The target is maltose O-acetyltransferase from Bacillota, or possibly one domain of it.

Target sequence: MLYITAAIRIIYNFIRLTILKLFHFHGVFFRPLQLLSVRTSIDIRGRKSRLVLGNRVSARPGVTLAIRDGSLEIGDNVFFNKGCFITCHDHIKIGNDCLFGPNVIFYDHDHIYGPGKIVNKEKYTTAPVELGKNILIGANSVILRGTKIGDNCVIAAGTVVKGEIPADSIVYQKKELIIRPVVSLEPKGIS

Starting minibinder sequence: SDAEREAYIARIRAELEEIFPDDPEVRRELEDLLRRGNMVGFARLLIRESDKDETDAIDILIRYN

A model of the two together, with the target as the first chain:
Amino acid sequence: MLYITAAIRIIYNFIRLTILKLFHFHGVFFRPLQLLSVRTSIDIRGRKSRLVLGNRVSARPGVTLAIRDGSLEIGDNVFFNKGCFITCHDHIKIGNDCLFGPNVIFYDHDHIYGPGKIVNKEKYTTAPVELGKNILIGANSVILRGTKIGDNCVIAAGTVVKGEIPADSIVYQKKELIIRPVVSLEPKGIS
Amino acid sequence: SDAEREAYIARIRAELEEIFPDDPEVRRELEDLLRRGNMVGFARLLIRESDKDETDAIDILIRYN
């Protein structure tokens, strides 16, 4: 990264985060050196929302941090590649030295739903997402609510992650294309 | 085990020599990071010292595992 680009990002983010802190009185805490692209979005809604940024958090364009009455904590030296998306309704914690490939998506919630109907739009089920330090997550992976990842893990691209992953793990999913002819979409009850 | 780790590093070494033919110090540091189990540190150094990205780094780490 060119020094001029870094200086522009540090100044821009210091101003942006200061303004966010003024409008979210008790909810925004940040270290002074931030390298988020000017084309990233920090969208904080709700009085209970909390954002804590360590130092040298960096992001490429198209990254969104969306906080909805939840607590998002990001450690030092964390990198988000293009299009990463964090939506936080409960608690998401990311330790130091994590590196995220393009389009990695984080959820700490899911809507409460029943068969055939939306039960309650104001109700959802949450579980915290906790990532340790020194984690590498490949492109297009999805981190589901309740996920806990220990230190020093590598997650392959295109992985849907849930549950608890021990420290020092390499995680990947074997996937196969199931290709079948289209024979009939639905019986019509007519012979 | 230490033997499995060294075998893994040996399989990666040929690719590191291709990526960094004139930088034996960088190759040594990359191998040392793998010996310590620091896969993310390996990826960061690889990305910093080459034209590779995170996808490339993950592919290398997994390909020889």

Every structure and every statement about binding here comes from computation, not from experiment.

## Mutant 1: I47A and E54D

Binder I47, in helix 3, only grazes target L99. E54, in helix 4, hydrogen-bonds to target N81 and rests against L99, G101 and L136. Shortening both gives a poorer predicted binder, with no reliable pose. Aspartate may fall short of N81, but the two swaps cannot be judged separately.

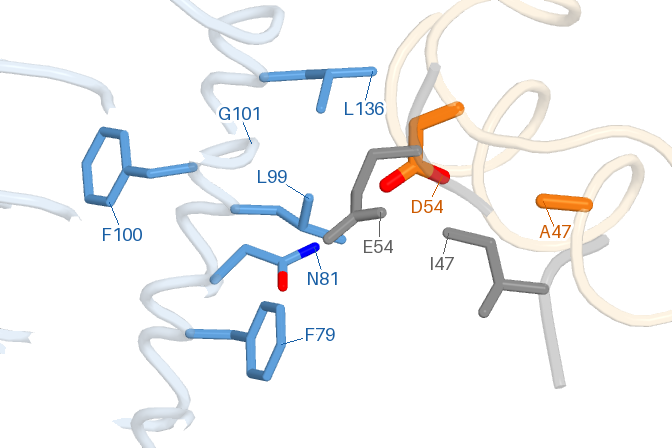
E54D and I47A near target N81, L99 and L136, with old side chains gray, new ones orange and target residues blue. Here and below, any dashes link polar atoms that lie close in one sampled model; the description keeps to bonds found in a majority of the models.

## Mutant 2: M39R and V40I

In helix 3 of the binder, M39 contacts target V154 and I170, while V40 lies against N134, I135 and L136. This mutant is a much poorer predicted binder and has no dependable placement. Arginine's charge probably suits the nonpolar patch badly, though isoleucine may contribute.

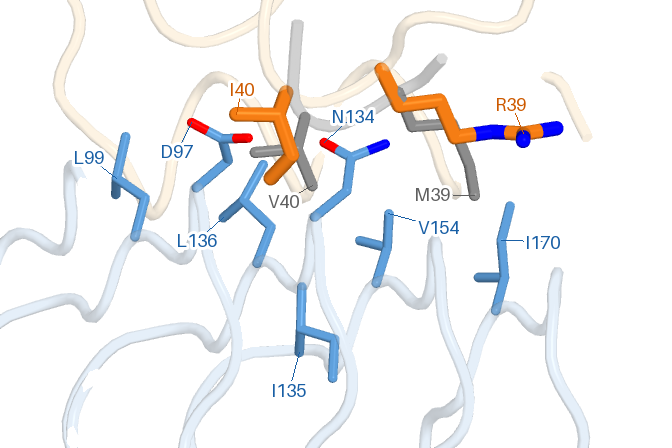
M39R and V40I beside target N134, L136, V154 and I170.

## Mutant 3: V40Y and T55N

Binder V40 sits on target residues 134 to 136, and T55, in helix 4, just brushes target A139. The result is a better predicted binder, which becomes the parent sequence.

Y40 reaches across target N77, D97, C98 and L99 and hydrogen-bonds to the backbone of N77, which binder R44 ceases to do. N55 bonds to the backbone of target A139. The binder's backbone at G37, M39 and Y40 now bonds to target N134, replacing a bond from N38. Tyrosine's broad ring and polar tip plausibly suit this mixed surface, but either swap could supply the gain.

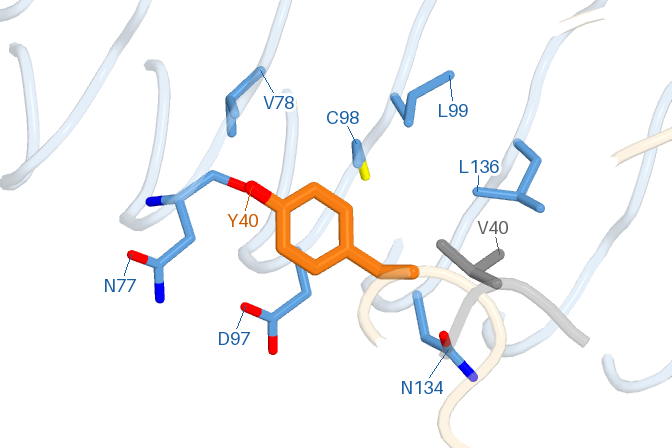
V40Y among target N77, D97, C98, L99 and N134.

## Mutant 4: Y40F and I58Q

Binder Y40 covers target N77 and residues 97 to 99, bonding to the N77 backbone. I58, in helix 4, nestles against target L136, I137 and V154. Together the swaps make a far poorer predicted binder, for which no convincing pose emerges. Losing the hydroxyl and putting a polar amide on hydrophobic strands are both plausible causes.

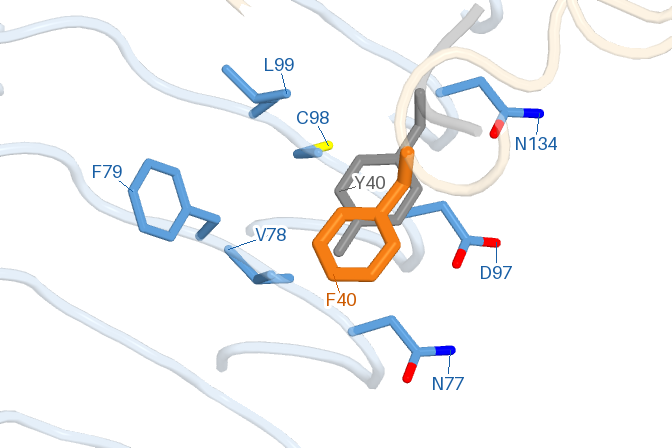
Y40F near target N77, D97, C98 and L99.

## Mutant 5: Y40F and A43S

The hydroxyl that binder Y40 offers to target N77 is removed again, and A43, which touches target L136 from helix 3, becomes serine. Compared with the parent sequence, this is a much poorer predicted binder.

F40 keeps the ring contacts and the backbone bond to target N134 but loses the bond to N77. S43 only skims target L99 and L136. The missing bond may matter, as may a polar group beside two leucines.

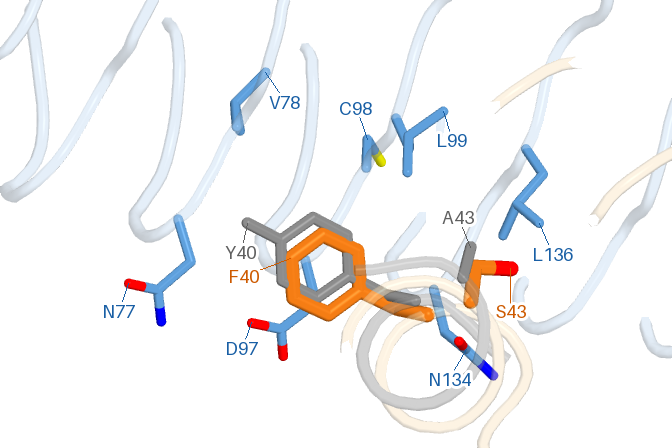
Y40F and A43S with target N77, L99, N134 and L136.

## Mutant 6: Y40A

This swap strips away the binder ring that spans target N77, D97, C98 and L99. What remains is a poorer predicted binder.

A40 touches only target N134, and the binder's backbone bonds to that residue disappear. Binder R44 picks up target D97, apparently without making up the loss. The tyrosine seems both to cover surface and to hold the neighboring backbone in position.

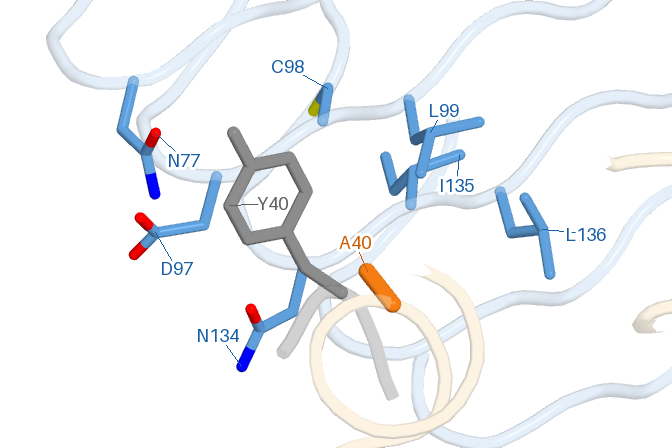
Y40A near target N77, L99 and N134.

## Mutant 7: Y40D and R44M

Binder Y40 lies over target N77 and residues 97 to 99, and R44, a helical turn further on, leans on target F79 and L99. A far poorer predicted binder results, with no trustworthy pose. Aspartate gives up the ring and may be repelled by target D97, while methionine removes a nearby positive charge.

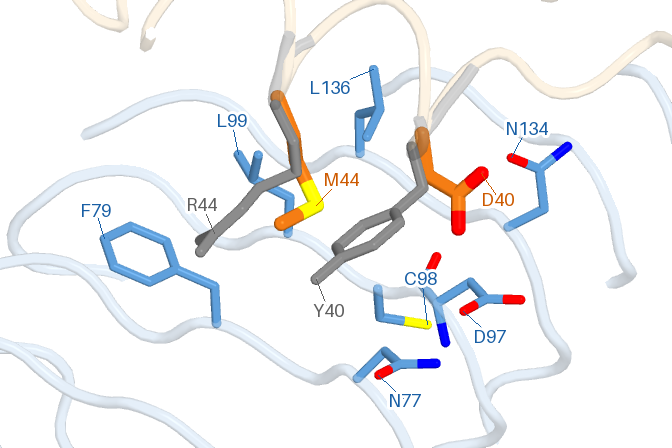
Y40D and R44M laid onto the parent sequence's pose, near target N77, F79, D97 and L99.

## Mutant 8: M39P

Binder M39 bonds to target N134 through its backbone and also contacts L136, N152, C153 and V154. With proline here, the design is a poorer predicted binder.

P39 retains most of that packing, but the backbone bonds from binder positions 37 and 39 to target N134 are gone. Proline has no amide hydrogen to donate, which likely explains the loss.

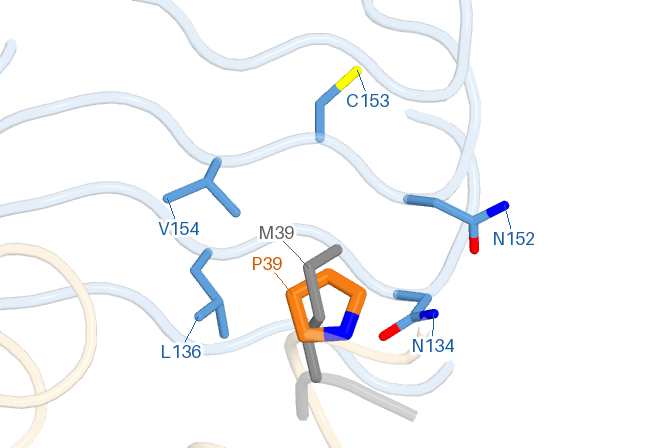
M39P against target N134, L136, N152 and V154.

## Mutant 9: L61F

Binder L61, in helix 4, makes only glancing contact with target L136, V154 and I170. The phenylalanine mutant is a much poorer predicted binder and cannot be placed with confidence. The contacts do not explain why, though the rigid ring might crowd the interface or the binder's own core.

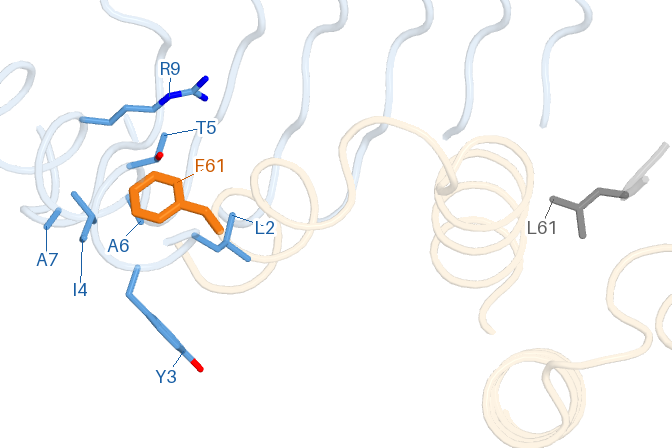
L61F laid onto the parent sequence's pose, with target L2 to A7 and R9 drawn.

## Mutant 10: M39F

Binder M39 lies on target N134, L136 and residues 152 to 154. Phenylalanine in its place yields a better predicted binder, and the swap is carried forward.

F39 preserves the backbone bond to target N134 and sits on L136, N152 and V154. It gains no new partners, so the contacts alone do not account for the improvement. A hydrophobic side chain less flexible than methionine may settle more readily here.

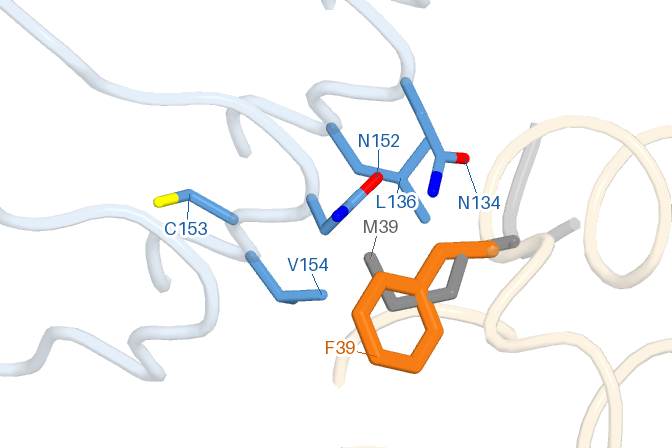
M39F beside target N134, L136, N152 and V154.

## Mutant 11: F39P and I58V

Binder F39 bonds to target N134 and shares L136 and V154 with binder I58, which also touches target I137. Swapping both produces a far poorer predicted binder.

P39 stays on the same patch but again lacks the backbone bond. V58 trades target I137 for G138 and A156. Proline is the likelier culprit given mutant 8, although valine may add to the cost.

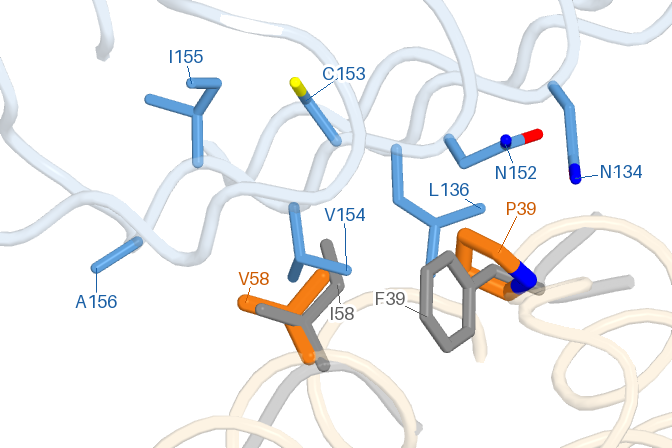
F39P and I58V near target N134, L136, V154 and A156.

## Mutant 12: Y40A and I58V

Binder Y40 reaches target N77 and residues 97 to 99, while I58 contacts target L136, I137 and V154. Trimming both leaves a poorer predicted binder than the parent sequence.

A40 meets only target N134, whose bonds to the binder backbone vanish, and V58 touches L136 and A156. New bonds from binder R44 to the target backbone at N77 and D97 do not rescue the design. The resemblance to mutant 6 suggests that losing tyrosine accounts for much of the decline.

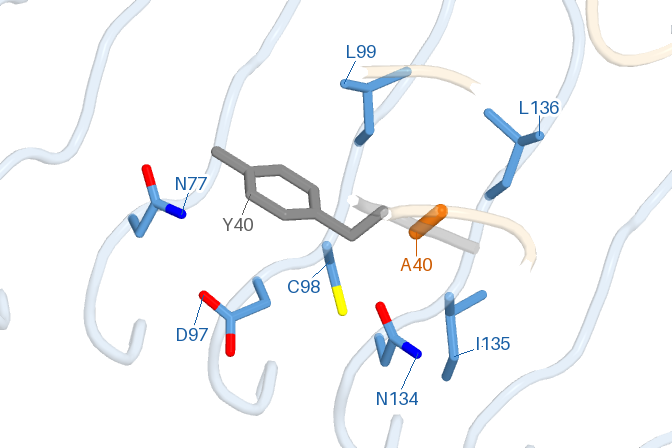
Y40A with target N77, D97, L99 and N134.

## Mutant 13: F39V and N55A

Binder F39 rests on target L136, N152 and V154 and bonds to N134, while N55 bonds to the backbone of target A139. This pair makes a better predicted binder, so both swaps enter the parent sequence.

V39 keeps the backbone bond and fits against target N134, L136 and V154, and binder Y40 now packs against N134 too. A55 has no lasting target contact, so the bond to A139 appears dispensable. Compact valine may allow a closer fit, or alanine may stabilize helix 4; neither swap is tested alone.

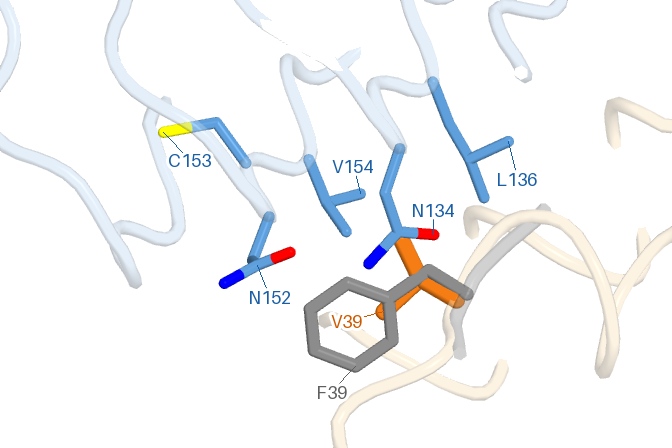
F39V against target N134, L136 and V154.

## Mutant 14: N38Q

Binder N38, in the loop before helix 3, is only lightly in touch with target N134. Lengthening it to glutamine gives a poorer predicted binder.

Q38 makes the same faint contact, so the interface offers no explanation. Asparagine often caps the start of a helix, and glutamine may do that job less well.

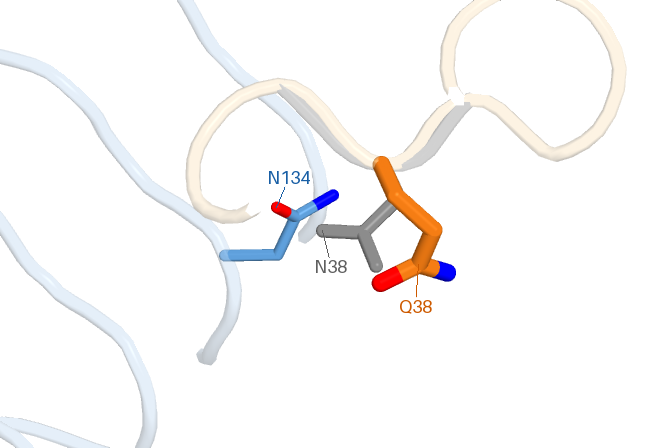
N38Q next to target N134.

## Mutant 15: V39P

Binder V39 bonds to target N134 through its backbone and touches L136 and V154. The proline version is a much poorer predicted binder, without a credible pose. As in the earlier proline mutants, the missing amide hydrogen is the probable cause.

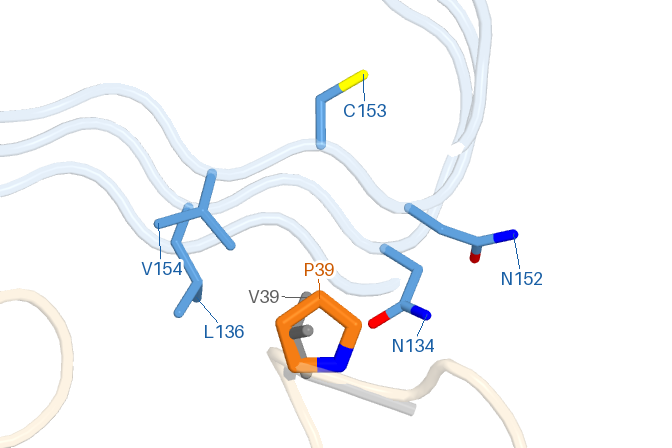
V39P near target N134, L136 and V154.

## The final design

The best design overall is mutant 13, which differs from the start by M39V, V40Y and T55A. It is a far better predicted binder than the starting design, and its interface is modelled with confidence.

Final sequence: SDAEREAYIARIRAELEEIFPDDPEVRRELEDLLRRGNVYGFARLLIRESDKDEADAIDILIRYN

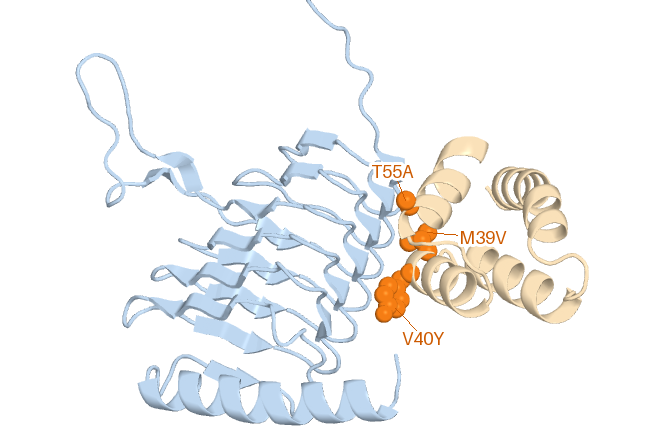
The final complex, with the target pale blue, the binder pale orange and the side chains that differ from the start as orange spheres.

## What this target wants

The predictions favor a binder whose backbone at positions 37, 39 and 40 hydrogen-bonds to target N134. Position 39 does best with a hydrophobic side chain, such as valine or phenylalanine, over target L136 and V154. Position 40 favors tyrosine, with its ring across target residues 97 to 99 and its hydroxyl at the N77 backbone.

Around this anchor, binder A43, I58 and I62 provide nonpolar cover for the target strands carrying L136, V154 and I170, and E54 bonds to target N81. Position 55 needs no target contact.

The predictions argue against proline at 39, alanine at 40, glutamine at 38 and phenylalanine at 61. They also disfavor arginine at 39, phenylalanine or aspartate at 40, polar residues at 43 or 58, and a shorter acid at 54, though that evidence comes only from paired swaps.